# Mutating a helical minibinder against a Paenibacillus leucine-rich repeat protein

A tryptophan stood among the strands of the target site, with leucines to one side and a histidine and tyrosines to the other. The target was a leucine-rich repeat domain-containing protein from Paenibacillus, possibly a single domain of it, and the binder was a 63-residue miniprotein.

Target sequence: MKSLYSLDAKRKISSLQGLEYAVNIRELVLPGHKIKNINPLSKLTKINLLALDGNQITDISPISGLRNLESLLINDSQIKDLGPLKNLRNLTSLLASGNQVSDLRPLQKMNLEWLSMDNNLIKDLTPLKNHPTLQHLYLQDNLIQDIAVLETVPHLTEVYLGNNPLNEHAKQIVKDLKKNGVMVKLEIDKVD

Starting binder: DKEERVKRVMKMAIADLFSKLADINSAIEEKGAIGGREEILKLINQMKEILEHAERWYKKNVN

Predicted complex (target, then binder):
């Protein structure tokens, strides 16, 4: 088994027991279930795509050894600590919107290209200083006032900052970013 | 490795869409297909945004 995808809303998964034997899994996509304990994933080292959005996960320490992980989607969970991700050097896409994260320091030395952290508790962007690879950055609905560090991110192409308490200096930073070709969005698109 | 980078980004978008489909399924089961109208329309709009971002990225990076 190389891939497992499940959308079954009537038979939601709460336990991954037994999955530890699926040693060849590369893609695991189980959004919208009732999963809390992800310890069975800890030795599935071939996983390169993991999506566990909308589960009940708070502790992601079991994935800290998944060195082949390239994409991690953990939106809409109860995660506070990204420390387990700090050594995942192949991780290029992290979607962790709708959590309780405030500390971005674990991401500082990663090779992320795509970072989605909308609806978190982020204030301090200084861990992103000189971030080597970051291109797409979603930070809507946080507590961010100061964005000066974003001028130091050499490959930044898009940043979304809607619904943040941006300070006056941030207005000048937005102008400078746009002048340098960065797409900056300050409003959340509404269809209504 | 251009091939591999494009593959990674497209698969990330696929997984993101899959998550929104799972949420629509849950809304139908919990609120009903009509009773969940507000949430379902919001999720459809989010899927449209994912597709638009993926299309923009693809055109820039493949063409």
């Amino acid at each position: 088994m190389k891939s497992l995808y499940s959308l079954d809303a009537k038979r939601k998964i709460s336990s991954l027991q037994g999955l530890e034997y699926a040693v060849n899994i590369r893609e695991l996509v189980l959004p919208g279930h009732k999963i809390k304990n992800i310890n069975p994933l800890s030795k599935l080292t071939k996983i390169n795509l993991l999506a566990l959005d909308g589960n009940q996960i708070t502790d992601i320490s079991p994935i800290s050894g998944l060195r082949n992980l390239e994409s991690l989607l953990i939106n809409d969970s109860q995660i506070k600590d990204l420390g387990p991700l700090k050594n995942l050097r192949n991780l290029t896409s992290l979607l962790a919107s709708g959590n309780q994260v405030s500390d971005l320091r674990p991401l500082q030395k990663m090779n992320l290209e795509w970072l989605s952290m909308d609806n978190n508790l982020i204030k301090d962007l200084t861990p992103l200083k000189n971030h080597p690879t970051l291109q797409h950055l979603y930070l809507q609905d946080n507590l961010i006032q100061d964005i000066a560090v974003l001028e130091t991110v050499p490959h930044l192409t898009e940043v979304y900052l809607g619904n943040n308490p941006l300070n006056e200096h941030a207005k000048q930073i937005v102008k400078d970013l746009k002048k340098n070709g960065v797409m900056v969005k300050l409003e959340i698109d509404k269809v209504d | 490795d251009k091939e591999e980078r494009v593959k990674r980004v497209m698969k990330m978008a696929i997984a993101d869409l899959f998550s929104k489909l799972a949420d629509i399924n849950s809304a139908i089961e919990e609120k009903g297909a009509i009773g969940g109208r507000e949430e379902i329309l919001k999720l459809i709009n989010q899927m449209k945004e994912i597709l638009e971002h993926a299309e923009r990225w693809y055109k820039k990076n493949v063409n």

Every structure and outcome here was predicted by a model, and none was checked by experiment. Each candidate added a mutation to the incumbent, the best binder so far, and was compared with it.

In the starting model, binder helix 1 ran from target Glu113 past Trp114, Leu95 and Leu73 to the loop around Leu7. Helix 2 met target Trp114, His136, Tyr138, Glu158 and Tyr160.

## p.Glu49Lys

Predicted binding was about the same with p.Glu49Lys. Binder Glu49, on helix 2, had no steady partner, whereas lysine formed a salt bridge with target Asp189. Surrounding water may have offset the value of that charge pair.

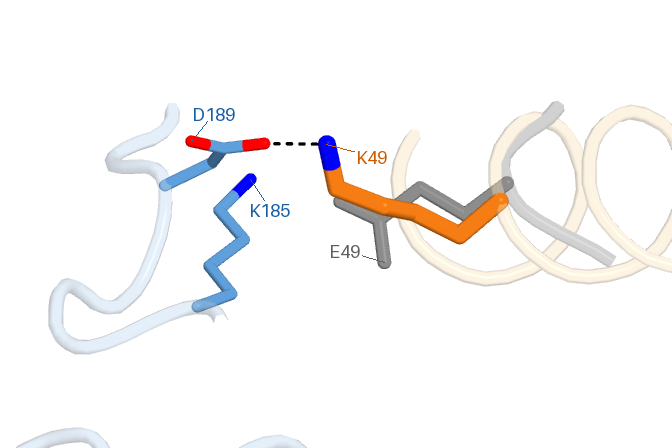
Binder p.Glu49Lys near target Lys185 and Asp189, with the old side chain in gray, the new one in orange and target residues in blue. Each close-up shows one of several predicted models, with close polar atoms joined by dashes; the text goes by what most predictions agree on, which may be fewer bonds.

## p.Asn45Lys

The p.Asn45Lys candidate ranked level with the incumbent. On helix 2, asparagine had grazed target Val191, and lysine only brushed Val191 and Asp189. Binder His53 lost contact with target Tyr160, at no evident net cost.

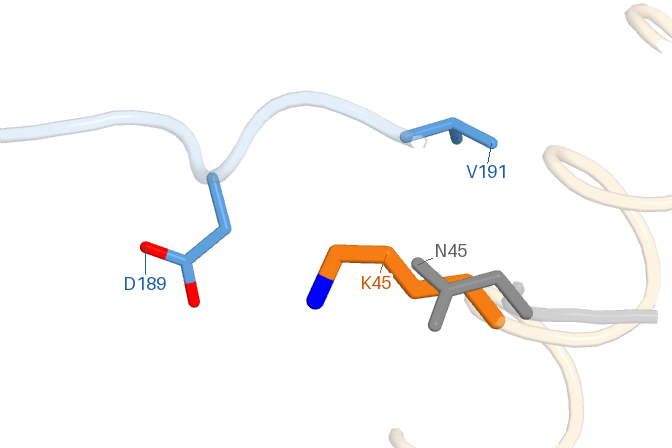
Binder p.Asn45Lys with target Asp189 and Val191.

## p.Ser19Tyr

With p.Ser19Tyr, computed binding hardly moved. The helix 1 serine had rested against target Pro31 and Asp53. Tyrosine kept both, reached Gly54 and hydrogen-bonded to Asp76. The ring fitted, but its wider reach brought no advantage.

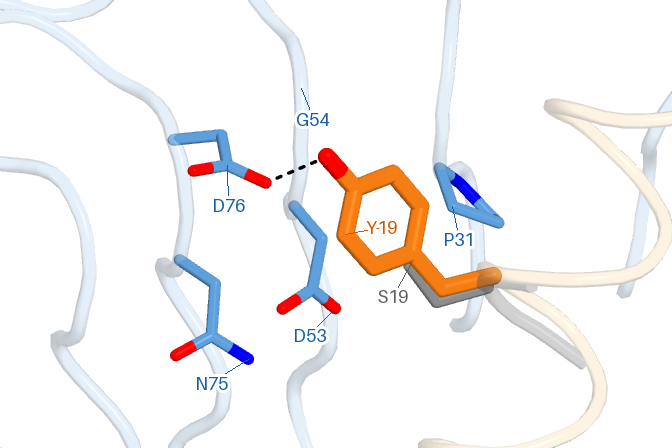
Binder p.Ser19Tyr with target Pro31, Asp53, Gly54, Asn75 and Asp76.

## p.Trp57Val

The mutation p.Trp57Val was predicted to weaken binding. The helix 2 tryptophan had lain against target Trp114 and His136, while the short, branched valine only skimmed His136. Lost packing was a plausible cause, although contacts of binder Arg5, Arg8 and His53 also shifted.

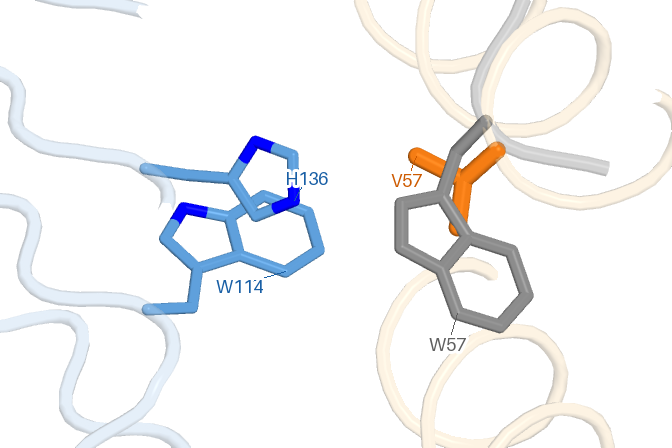
Binder p.Trp57Val with target Trp114 and His136.

## p.Phe18Tyr

Computed binding held steady after p.Phe18Tyr. Phenylalanine on helix 1 had covered target Tyr5, Ser6, Leu7, Val29 and Pro31. Tyrosine gave up Ser6 and Pro31, and binder His53 left target Tyr160. Retaining a ring against the largely nonpolar patch apparently sufficed.

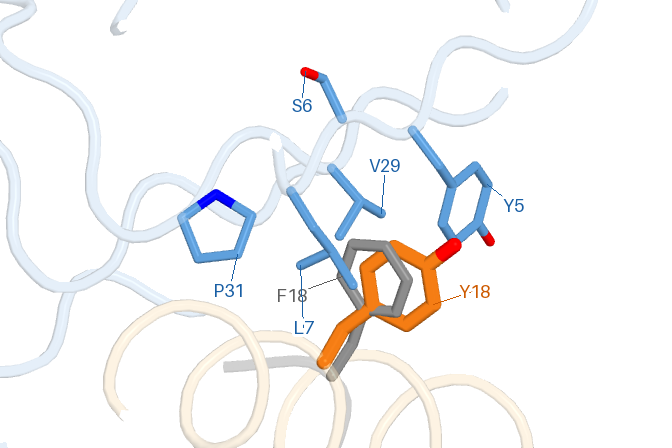
Binder p.Phe18Tyr with target Tyr5, Ser6, Leu7, Val29 and Pro31.

## p.Lys11Leu

Predicted binding was far weaker with p.Lys11Leu. Binder Lys11, on helix 1, had packed against target Glu27 and formed a salt bridge with it. Leucine cannot pair with a carboxylate, and the model no longer placed the binder with confidence, suggesting that this charge pair helped anchor the helix.

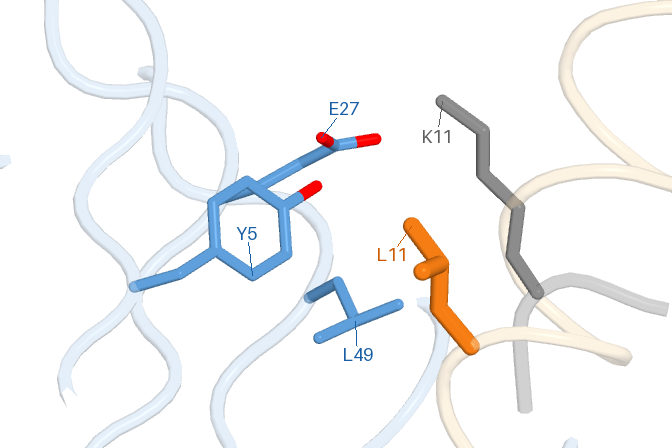
Binder p.Lys11Leu with target Tyr5, Glu27 and Leu49.

## p.Met12Trp

The p.Met12Trp candidate scored far below the incumbent. The flexible helix 1 methionine had nestled against target Ser93, Leu95 and Trp114. With tryptophan, no reliable binding arrangement emerged. The rigid indole was probably too bulky for this space.

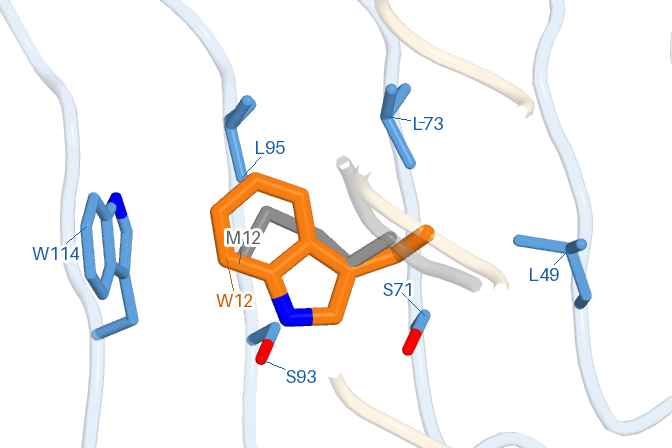
Binder p.Met12Trp with target Leu49, Ser71, Leu73, Ser93, Leu95 and Trp114.

## p.Ser26Thr

The mutation p.Ser26Thr left predicted binding essentially unchanged. Both side chains offer a hydroxyl, and both hydrogen-bonded from helix 1 to target Lys12. Farther away, binder Trp57 slipped off target His136.

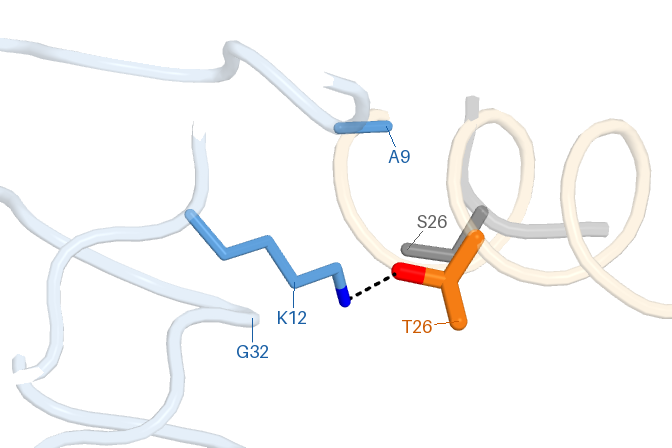
Binder p.Ser26Thr with target Ala9, Lys12 and Gly32.

## p.Asn45Arg

The p.Asn45Arg candidate scored alongside the incumbent. Arginine packed against target Val191, which asparagine had only grazed. As with lysine, a long, positive side chain at this peripheral position offered no predicted benefit.

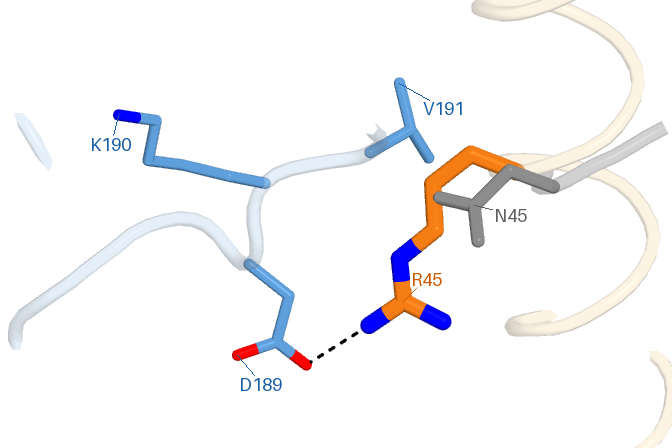
Binder p.Asn45Arg with target Asp189, Lys190 and Val191.

## p.His53Arg

Computed binding rose sharply with p.His53Arg, and this candidate became the incumbent. The helix 2 histidine had packed against and hydrogen-bonded to target Tyr138 and Tyr160. Arginine kept the packing but bonded only to Tyr160. Elsewhere, binder Val9 met target Trp114, binder Leu21 met target Leu7, and binder Asp16 neared the like-charged target Asp53.

A flat, positive guanidinium group can interact favorably with aromatic rings, which may have helped. The contacts alone did not explain so large a gain.

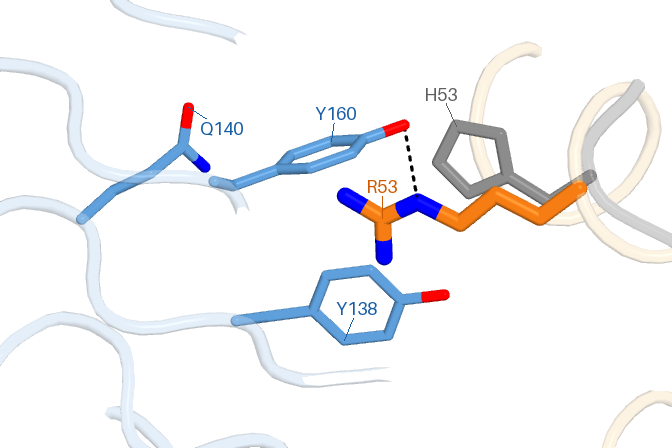
Binder p.His53Arg with target Tyr138, Gln140 and Tyr160.

## p.Leu41Ile

Adding p.Leu41Ile made little difference to computed binding. The helix 2 leucine had scarcely reached target Val191, and isoleucine had no steady partner. Contacts elsewhere reshuffled without net effect, and the incumbent stayed.

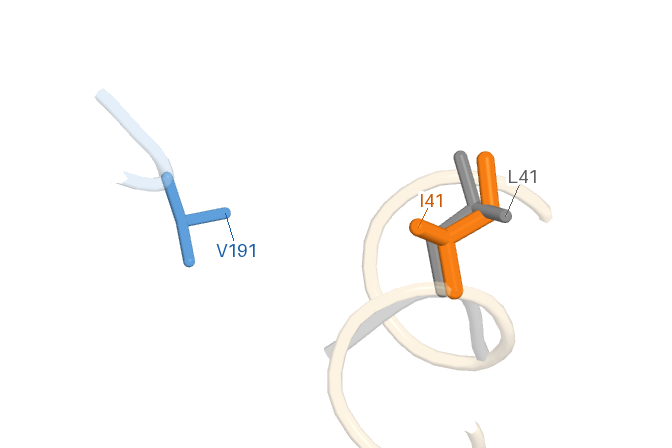
Binder p.Leu41Ile with target Val191.

## p.Asp23Phe

The mutation p.Asp23Phe was predicted to strengthen binding and was carried forward. The helix 1 aspartate had sat close to target Asp76, a like charge. Phenylalanine removed that pairing and lay against target Gly32, Asp53 and Gly54, where glycines leave backbone accessible to a ring.

Binder Ser19 also gained a hydrogen bond to target Asp53, and binder Glu30 a salt bridge to target Lys12, while binder Arg53 lost its bond to target Tyr160. Reduced repulsion and new packing probably both contributed.

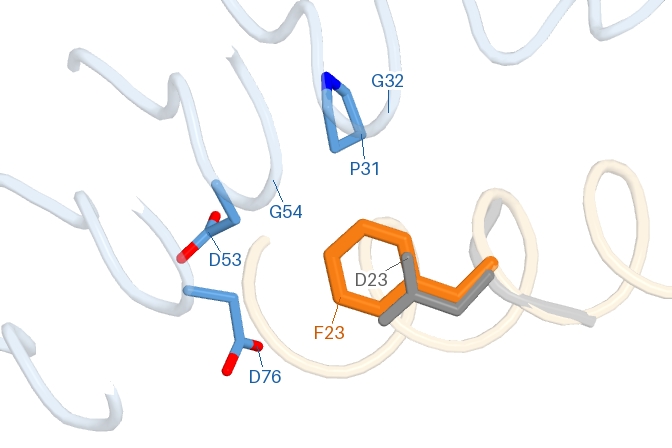
Binder p.Asp23Phe with target Pro31, Gly32, Asp53, Gly54 and Asp76.

## p.Asn25Asp

The p.Asn25Asp candidate ranked higher and replaced the incumbent. On helix 1, asparagine had hydrogen-bonded to the backbone of target Leu7. Aspartate instead bonded to the backbone of Ala9 and packed against both residues. A carboxylate readily accepts hydrogen bonds from backbone amides, which may have seated it better on this loop.

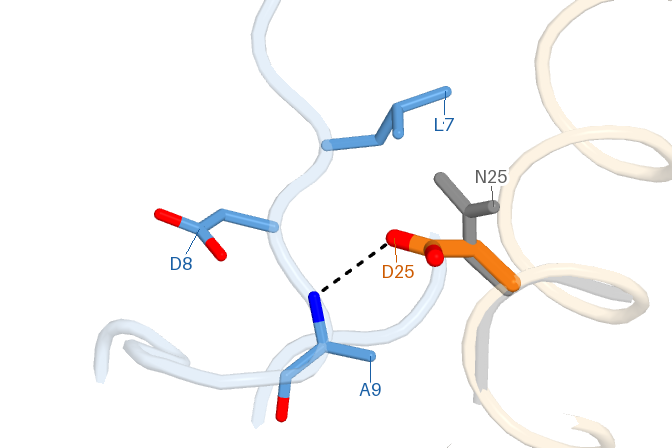
Binder p.Asn25Asp with target Leu7, Asp8 and Ala9.

## p.Leu21Val

Predicted binding was similar after p.Leu21Val. Leucine and valine each made only glancing contact from helix 1 with target Leu7, so shortening the side chain seemed to sacrifice little.

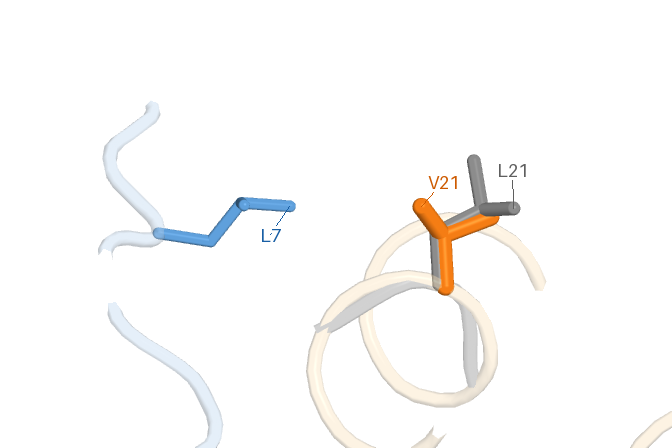
Binder p.Leu21Val with target Leu7.

## p.Glu4Arg

With p.Glu4Arg, the candidate ranked neither higher nor lower. Glutamate near the start of helix 1 had no stable target contact, while arginine formed a salt bridge with target Glu70. As at binder position 49, a new charge pair was not enough.

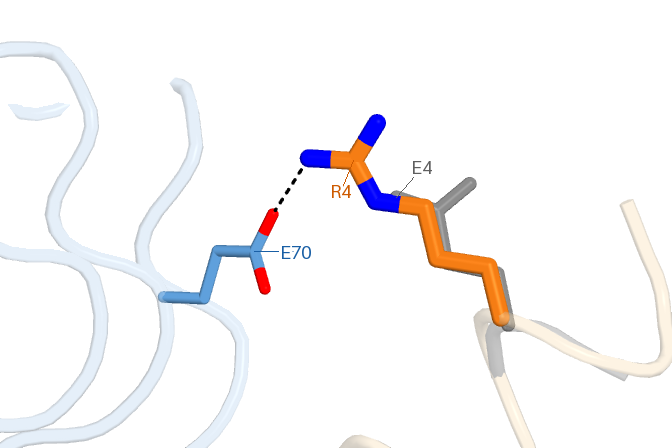
Binder p.Glu4Arg with target Glu70.

## p.Trp57Asp

The p.Trp57Asp candidate scored about the same as the incumbent, which was retained. Like tryptophan, aspartate contacted target Trp114 and His136, and it added a hydrogen bond to His136. A large ring was therefore not essential here. Valine may have fared worse because it let these contacts lapse, although it was tried in an earlier background.

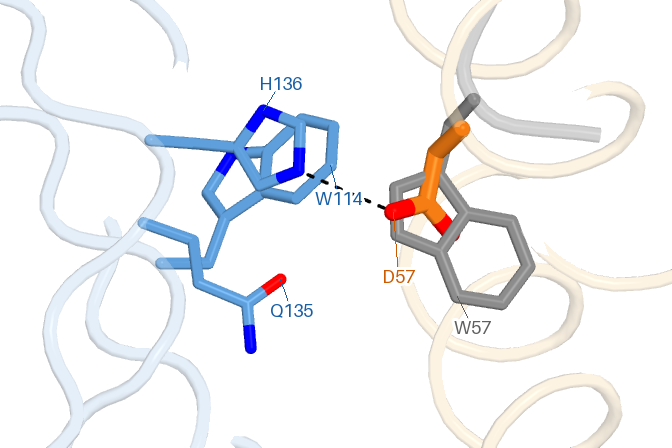
Binder p.Trp57Asp with target Trp114, Gln135 and His136.

## The resulting design

The best design combined p.His53Arg, p.Asp23Phe and p.Asn25Asp. It ranked far above the starting binder, with a confidently predicted interface.

Final binder: DKEERVKRVMKMAIADLFSKLAFIDSAIEEKGAIGGREEILKLINQMKEILERAERWYKKNVN

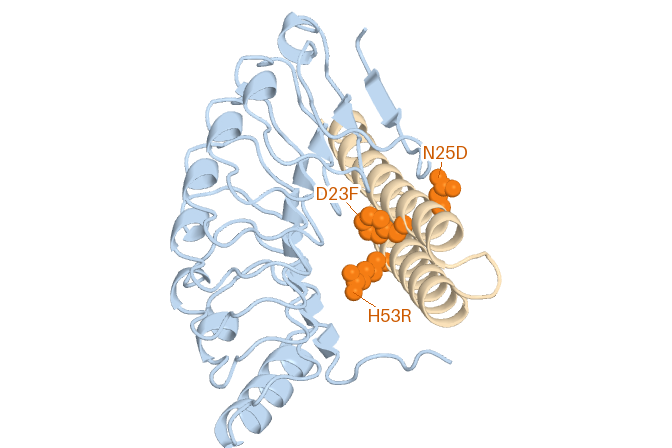
The whole final complex, with the target in pale blue, the binder in pale orange and side chains that differ from the start as orange spheres.

## What the predictions favor

On binder helix 1, the predictions favored a positive side chain at position 11 for target Glu27 and a flexible, nonpolar one at 12 against target Leu95 and Trp114. Either aromatic ring tried at 18 suited the patch around target Tyr5 and Val29. Farther along, they favored phenylalanine at 23 over target Gly32 and Gly54, and aspartate at 25 for the backbone of target Ala9. Either small hydroxyl residue at 26 served target Lys12.

On helix 2, they favored arginine at 53 against target Tyr138 and Tyr160, and a residue at 57 that stayed engaged with target Trp114 and His136.

The models argued against leucine at binder position 11, tryptophan at 12, valine at 57 and an acid at 23 beside target Asp76. Extra positive charges at binder positions 4, 45 and 49 were tolerated but brought no predicted gain.